The target was a bacterial protein containing a DUF2442 domain. Its binding site took in a strand, a neighbouring stretch of helices and the loops around them, offering exposed backbone, hydrophobic side chains and scattered charges. The binder was a 121-residue nanobody (VHH).

Target sequence: MSNHITASVEFYFKGKKYSAFIELELDQHMELKGKLPPLYPLLAQSLDLDLYSYEYEMMQAETIGYSNAKGLCAQYCTDNCFDFDAFSSAWAENSVINKLSKIAQTHLSIDDLDEKPDIKDALLEAYKQGASK

Starting nanobody: EVQLVESGGGLVQPGGSLRLSCAASGSIPTYSQFAWYRQAPGKGRELVAGITSRGATIYADSVKGRFTISRDNAKNTLYLQMNSLRPEDTAVYYCAFLSVDFDEDGLKKYWGQGTLVTVSS

Modelled complex:
């Protein structure tokens, strides 16, 4: 499933309220670099703020909120917080499990690896041992 | 390779309404973020409203309650309904498509040509 999340921030400067959001396609970020992009610069760019401005300094003083999560990442987004480290680990494990499911389908004629937990566990352990070398 | 064409600008009296449209064409991703910006004479460009692919919206404080952003994903068309217009809303309004640059860690903005809104008696 596609993983999407919205990052947002609100701040005040000279009595004016600023609000910004950026929608992120997490799968592409995970596949390319394995990390989130720098969110404060992206949010500032969405407002056309100079990164050397006082507005940007005020933005950085506020905590980034997360909402509208879709996909696996939704399990790690609660109360406007996003546990990226937990998501990143789960995403990587799902990527491995998808590879193992294809192997099981091709070589063992297993259509749904989740229905064969002993085989799934054995394949996962073998993969982990191979990857650690 | 996204092309944006705005329409619906014009002259309107204070308290009036206008509806801006932005037709998007080209290679538009399923999960896309659009926004309206405006630029008054002698001022910088400012964000007016934004909308995500899932319909979440934000508004500049100066237009909240008066303007409504919406999108029709089937037509790839972005709208801005502007009610209770004031002389300070006079500006060139730009439609923008916002895309995160995965290689540069930056935000690319693809701009339309703009449509002029004048609020004057």
């Amino acid at each position: 499933m596609s993983n999407h999340i919205t990052a947002s921030v609100e701040f005040y400067f000279k009595g004016k309220k600023y609000s910004a959001f950026i929608e992120l396609e997490l799968d592409q970020h995970m596949e390319l670099k394995g990390k989130l992009p720098p969110l404060y610069p992206l949010l500032a760019q969405s407002l056309d703020l100079d990164l050397y401005s006082y507005e940007y300094e005020m933005m950085q003083a506020e905590t980034i909120g997360y909402s509208n999560a879709k996909g696996l990442c939704a399990q790690y987004c609660t109360d406007n917080c996003f546990d990226f480290d937990a998501f990143s680990s789960a995403w990587a494990e799902n990527s491995v499990i998808n590879k193992l499911s294809k192997i099981a389908q091709t070589h063992l004629s297993i259509d749904d690896l989740d229905e064969k937990p002993d085989i799934k566990d054995a394949l996962l352990e073998a993969y982990k041992q191979g990857a650690s070398k | 390779e996204v092309q944006l064409v705005e329409s619906g600008g014009g002259l309107v009296q204070p308290g009036g309404s206008l509806r801006l449209s932005c037709a998007a064409s080209g290679s538009i991703p399923t999960y896309s973020q659009f926004a309206w910006y405006r630029q008054a004479p002698g001022k910088g460009r400012e964000l007016v409203a934004g909308i995500t692919s899932r319909g979440a919206t934000i508004y500049a404080d100066s237009v909240k309650g008066r303007f409504t952003i919406s999108r029709d994903n089937a037509k790839n068309t972005l709208y801005l309904q502007m009610n209770s217009l004031r002389p300070e809303d006079t500006a060139v309004y730009y439609c923008a498509f916002l895309s995160v640059d995965f290689d540069e860690d930056g935000l690319k903005k693809y701009w339309g040509q703009g449509t002029l809104v004048t609020v004057s008696s």

Residues were numbered sequentially along each chain, without an antibody numbering scheme. Every structure and binding outcome here was computed, and none was measured.

At the start, CDR1 and CDR2 lay against the target strand around F21 and E23, while CDR3 reached across the helices from target Q28 to S46. Each variant changed the nanobody and was compared with the parent, the best design up to that point.

## Variant 1: Q33I/G50D/T52M

In CDR1, Q33 hydrogen-bonded to the backbone of target F21 and E23 and packed on F21. In CDR2, G50 grazed F21, and T52 rested on F21 and E23. Checked in silico, Q33I/G50D/T52M looked like a large downgrade, and no reliable pose emerged. Isoleucine cannot make glutamine's side-chain hydrogen bonds, but with three simultaneous changes the cause could not be assigned.

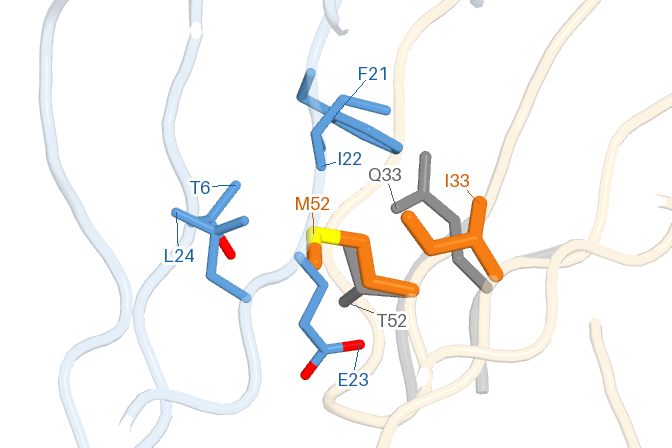
Q33I and T52M laid onto the parent's pose near target F21 and E23, with old side chains gray, new ones orange and target residues blue. These views use one predicted model apiece and draw its polar contacts as dashes; the text goes by what most predictions agree on, which may be fewer bonds.

## Variant 2: L107S

L107 in CDR3 packed against target I22, Q45 and S46, and its backbone hydrogen-bonded to Q45. Predicted affinity for L107S was flagged as sharply down. The model could not place the variant with confidence. Serine keeps the backbone group, so the likely loss was the hydrophobic bulk bridging the target's strand and helix.

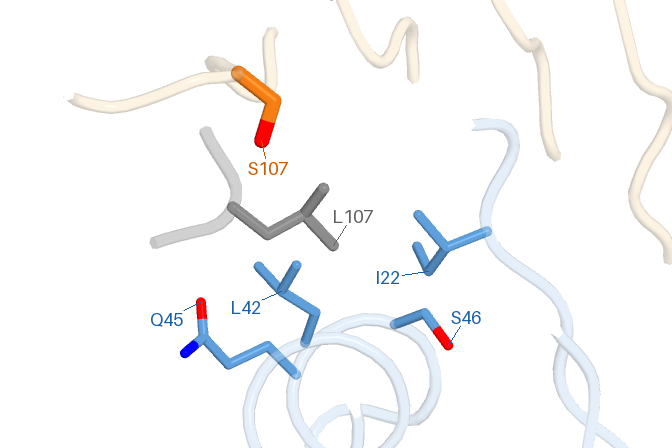
L107S overlaid on the parent's pose, with target I22, L42, Q45 and S46.

## Variant 3: Y31R

Y31 in CDR1 lay against target H4. Y31R was expected to weaken binding, and its pose was uncertain. A flat aromatic ring probably suited the histidine better than a flexible, charged side chain did.

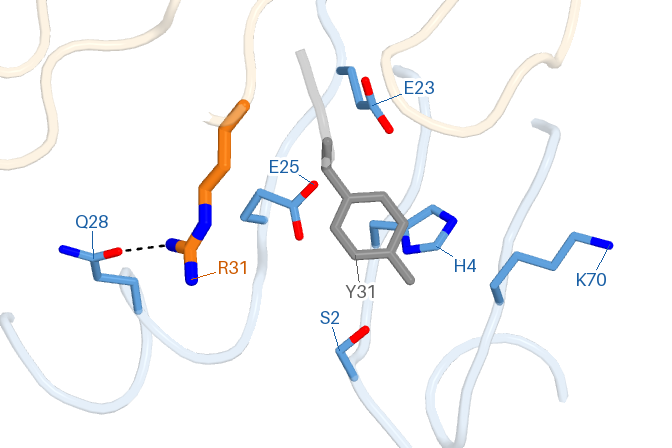
Y31R with target H4, E23 and E25.

## Variant 4: T52Y

This change put a large ring in CDR2, where T52 met target F21 and E23. With T52Y, the nanobody was predicted to bind much less readily. No dependable pose was found, possibly because tyrosine needed more room than the strand allowed.

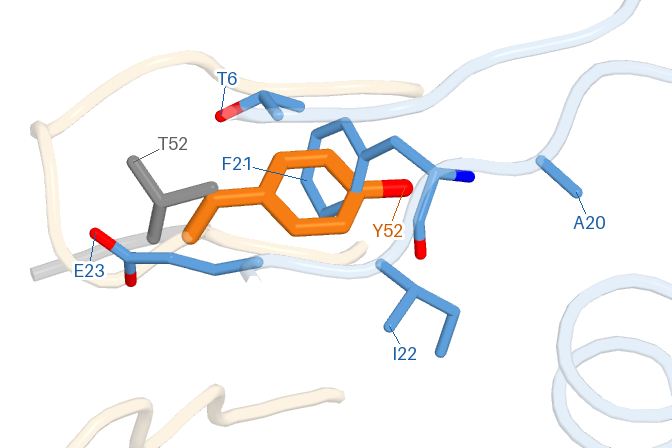
T52Y on the parent's pose, beside target F21, I22 and E23.

## Variant 5: G50V/D105E/K109S

G50 only brushed target F21. In CDR3, D105 formed a salt bridge with target K33 and touched P38, while K109 paired with target D48 and hydrogen-bonded to the Q45 backbone. With G50V/D105E/K109S introduced, the computed verdict was severe impairment, without a trustworthy pose. Serine gave up a charge pair and valine added bulk near the strand; either could have mattered.

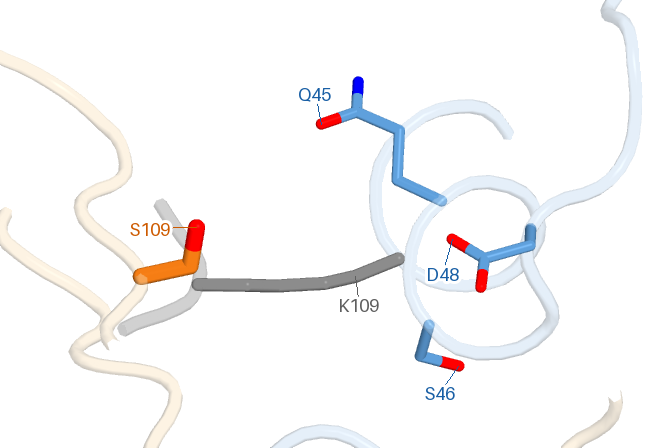
K109S superimposed on the parent's pose near target Q45, S46 and D48.

## Variant 6: G50A/I51M/T52S

These three mild substitutions sat side by side in CDR2, where G50 and I51 skimmed target F21 and T52 packed on F21 and E23. In silico, G50A/I51M/T52S looked like a major downgrade. No convincing complex was obtained. This segment seemed sensitive to small differences in shape, although the changes could not be separated.

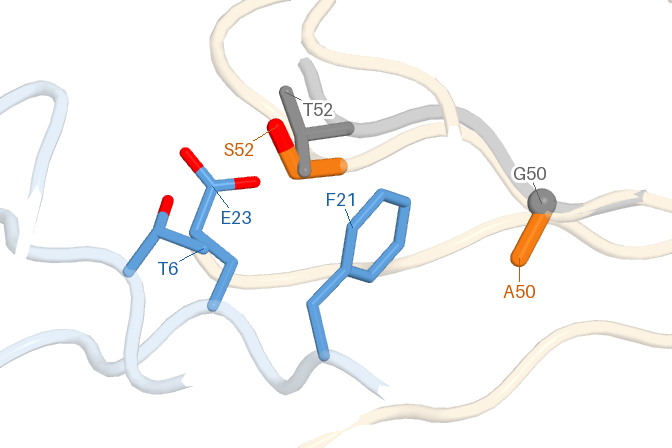
T52S and G50A laid onto the parent's pose, with target T6, F21 and E23.

## Variant 7: T52L

Leucine replaced the threonine that leaned on target F21 and E23. The affinity prediction for T52L dropped steeply, and the pose was unresolved. Extra hydrophobic surface evidently could not stand in for threonine, whose short, branched shape and hydroxyl may both have suited this spot.

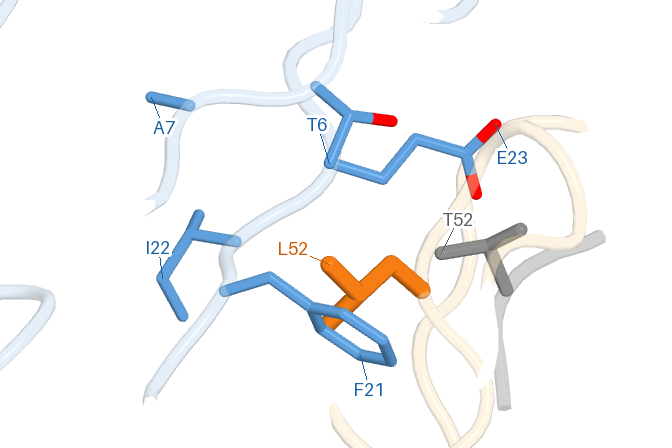
T52L overlaid on the parent's pose near target F21, I22 and E23.

## Variant 8: D103P

D103 in CDR3 made only glancing contact with target K33. D103P was expected to weaken binding. Yet the backbone of P103 accepted a hydrogen bond from K33, and nanobody D105 gained packing on target P37. These contacts did not explain the result; proline may have constrained the loop awkwardly, or the negative charge near K33 may have been missed.

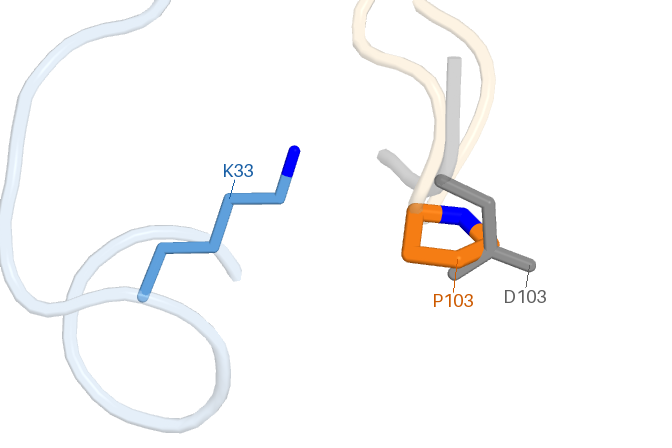
D103P beside target K33.

## Variant 9: Q33M/I58W/F102Y

Q33 bonded to the target strand's backbone, and I58 in CDR2 covered target A20 and F21. F102 in CDR3 packed on target Q28, H29 and L32, with a backbone hydrogen bond to K33. Carrying Q33M/I58W/F102Y, the nanobody was modelled as binding far less readily and had no credible pose. Lost hydrogen bonds at position 33 or crowding at 58 were plausible causes, but no change was isolated.

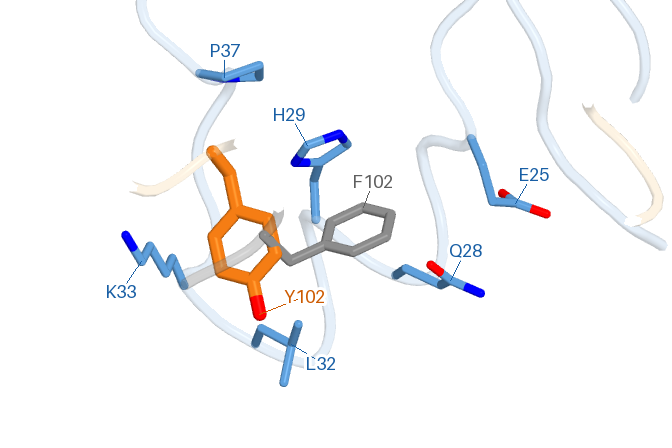
F102Y on the parent's pose, with target Q28, H29, L32 and K33.

## Variant 10: T52R

Arginine brought a positive charge to the position where T52 touched target F21 and the acidic E23. The predicted verdict on T52R was strong impairment. The variant could not be docked confidently, so there was no evidence of a salt bridge. Fit appeared to matter more here than complementary charge.

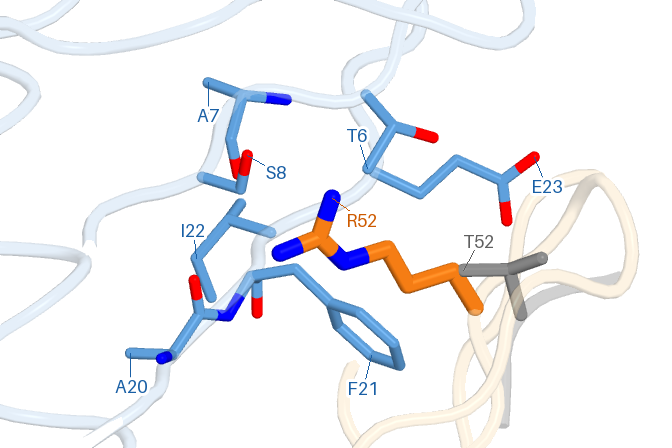
T52R superimposed on the parent's pose near target F21 and E23.

## Variant 11: G50R

G50, with no side chain, lay just within reach of target F21. Checked computationally, G50R looked much worse than the parent and gave no reliable pose. Glycine's sparse contact may have reflected a lack of space for any side chain.

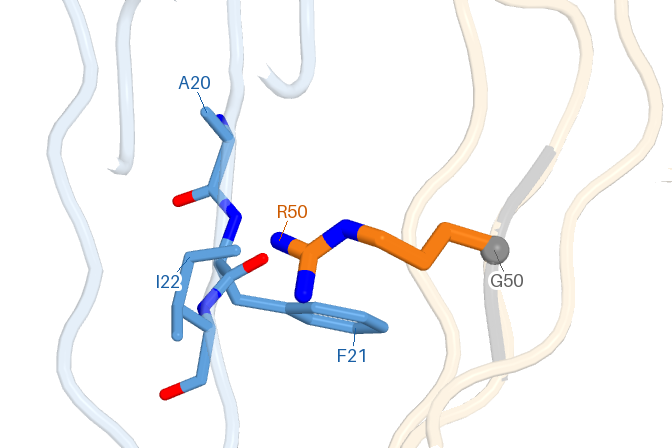
G50R laid onto the parent's pose, with target A20, F21 and I22.

## Variant 12: G50I

Isoleucine offered a hydrophobic partner for target F21, which G50 hardly touched. Predicted affinity for G50I was flagged as far lower, and no pose was secure. All five replacements at this position had now fared badly, two of them alone. Glycine probably left room for F21 or preserved the local shape of the nanobody.

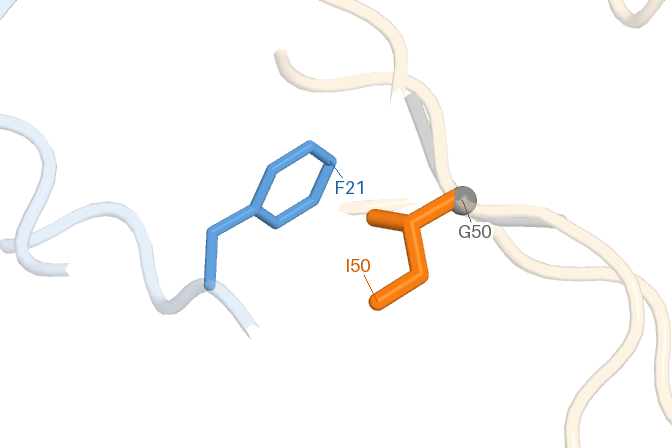
G50I overlaid on the parent's pose beside target F21.

## Variant 13: I58D

I58 sat against target A20 and F21. I58D was expected to weaken binding greatly, and the model settled on no clear complex. A short, charged side chain was probably a poor cover for this nonpolar patch, since burying a carboxylate costs it its surrounding water.

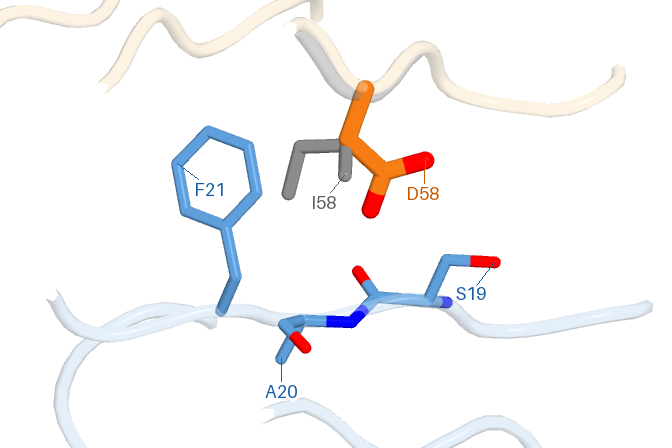
I58D on the parent's pose near target S19, A20 and F21.

## Variant 14: R54L

R54 in CDR2 packed against target K70. With R54L, the nanobody was predicted to bind the target more readily. L54 kept the K70 contact, and nanobody I58 gained packing on target S19. Leucine likely preserved contact with the lysine's hydrocarbon stem while removing repulsion between two positive charges. This variant became the parent.

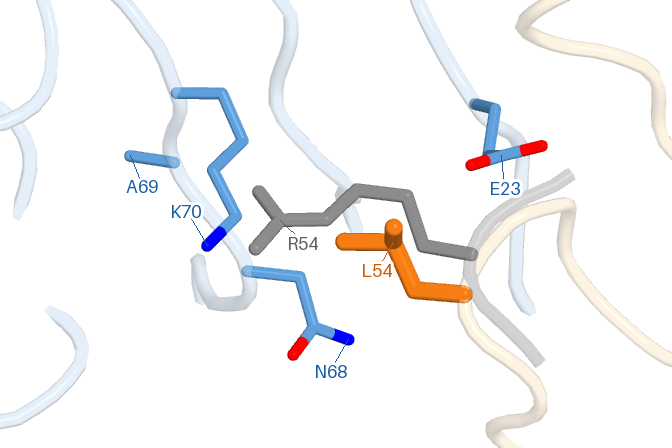
R54L with target E23, N68 and K70.

## Variant 15: A56D/F102Y/D105E

In the new parent, A56 in CDR2 grazed target F21 and N68, F102 packed on target Q28, H29 and L32, and D105 held no steady contact. With A56D/F102Y/D105E introduced, the computed verdict for binding was improvement.

D56 hydrogen-bonded to target N68, and Y102 added target E25 to the ring's contacts. E105 formed a salt bridge with target K33 and packed on K33, P37 and P38, perhaps helped by its extra methylene. Elsewhere, nanobody Y37 gained packing on target D48, while Q33 lost packing on target I22. No single change could be credited, and all three were carried into the next parent. F102Y and D105E had each appeared in a poorly ranked variant, showing how little a combination revealed about its members.

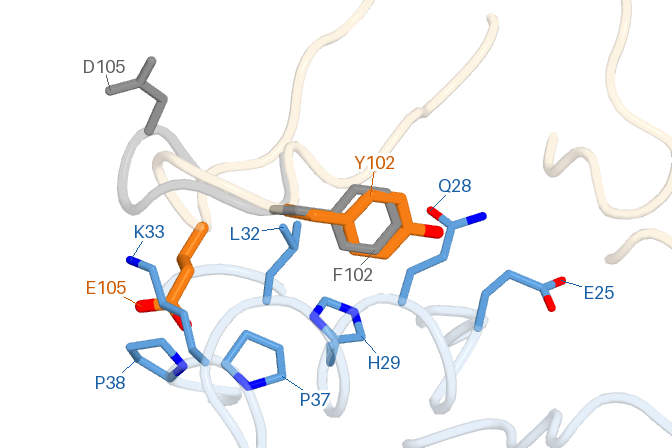
F102Y and D105E with target E25, Q28, H29, L32, K33, P37 and P38.

## Variant 16: T52D/L54P/E105Q

T52 still rested on target F21 and E23, L54 touched target N68 and K70, and E105 paired with target K33 beside P37 and P38. In silico, T52D/L54P/E105Q looked like a large downgrade, with no dependable pose. Aspartate placed a negative charge near E23, proline restricted the CDR2 backbone, and glutamine could not form the salt bridge. Any of these might have contributed.

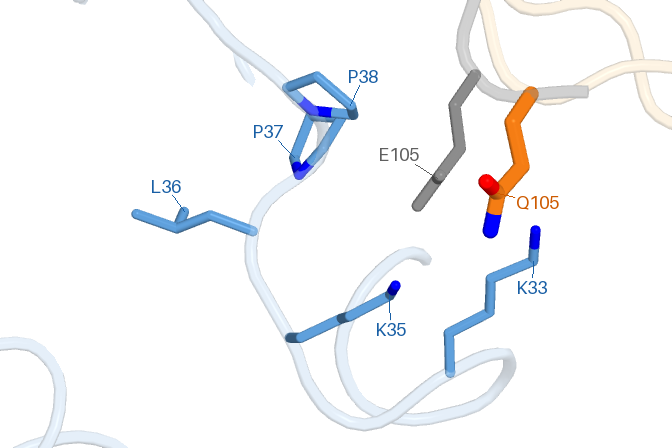
E105Q laid onto the parent's pose near target K33, P37 and P38.

## Variant 17: Y102K

Y102 spread across target E25, Q28, H29 and L32. Predicted affinity for Y102K was essentially flat. Of those partners, K102 kept only Q28, and nanobody D103 lost its backbone hydrogen bond to target K33. The thinner contacts did not account for the unchanged outcome, though attraction to the nearby acidic E25 might have compensated. The parent was retained.

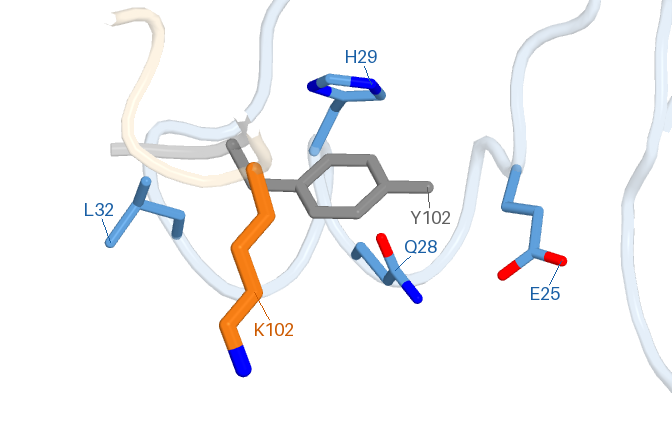
Y102K with target E25, Q28, H29 and L32.

## The final design

The best design was variant 15, carrying R54L/A56D/F102Y/D105E relative to the start. It was predicted to bind far better than the starting nanobody, and its modelled interface was moderately confident.

Final nanobody: EVQLVESGGGLVQPGGSLRLSCAASGSIPTYSQFAWYRQAPGKGRELVAGITSLGDTIYADSVKGRFTISRDNAKNTLYLQMNSLRPEDTAVYYCAFLSVDYDEEGLKKYWGQGTLVTVSS

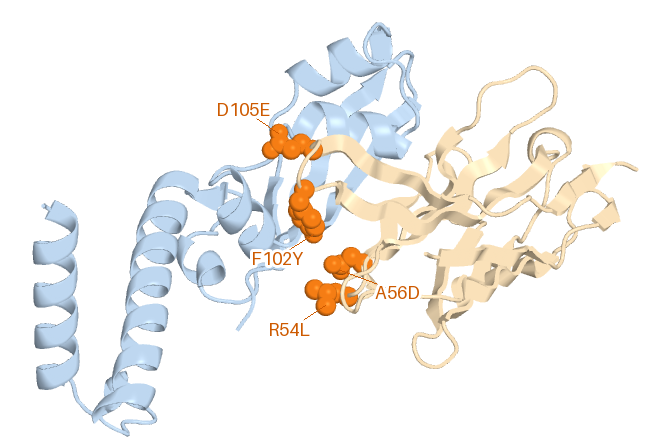
The final complex, with the target pale blue, the nanobody pale orange and side chains that differ from the start as orange spheres.

## What the target wanted

Along the target strand at F21 and E23, the predictions favored a close fit: glycine at nanobody position 50, threonine at 52 and hydrophobic isoleucine at 58. Q33 and S53 supplied hydrogen bonds to this strand, although Q33 was only changed in combinations and S53 never. Aromatic Y31 was preferred to arginine against target H4.

In CDR3, the predictions favored leucine at 107, between target I22 and the helix bearing Q45 and S46. Salt bridges joined nanobody E105 to target K33, and nanobody K109 and framework R45 to target D48, though their separate worth was untested. Position 102 was more forgiving, accepting lysine about as well as tyrosine.

The predicted gains came around this core, from uncharged leucine at 54 beside target K70 and from D56, Y102 and E105 taken together. The predictions argued against side chains at 50, bulkier residues at 52, aspartate at 58, proline at 103 and a small polar residue at 107.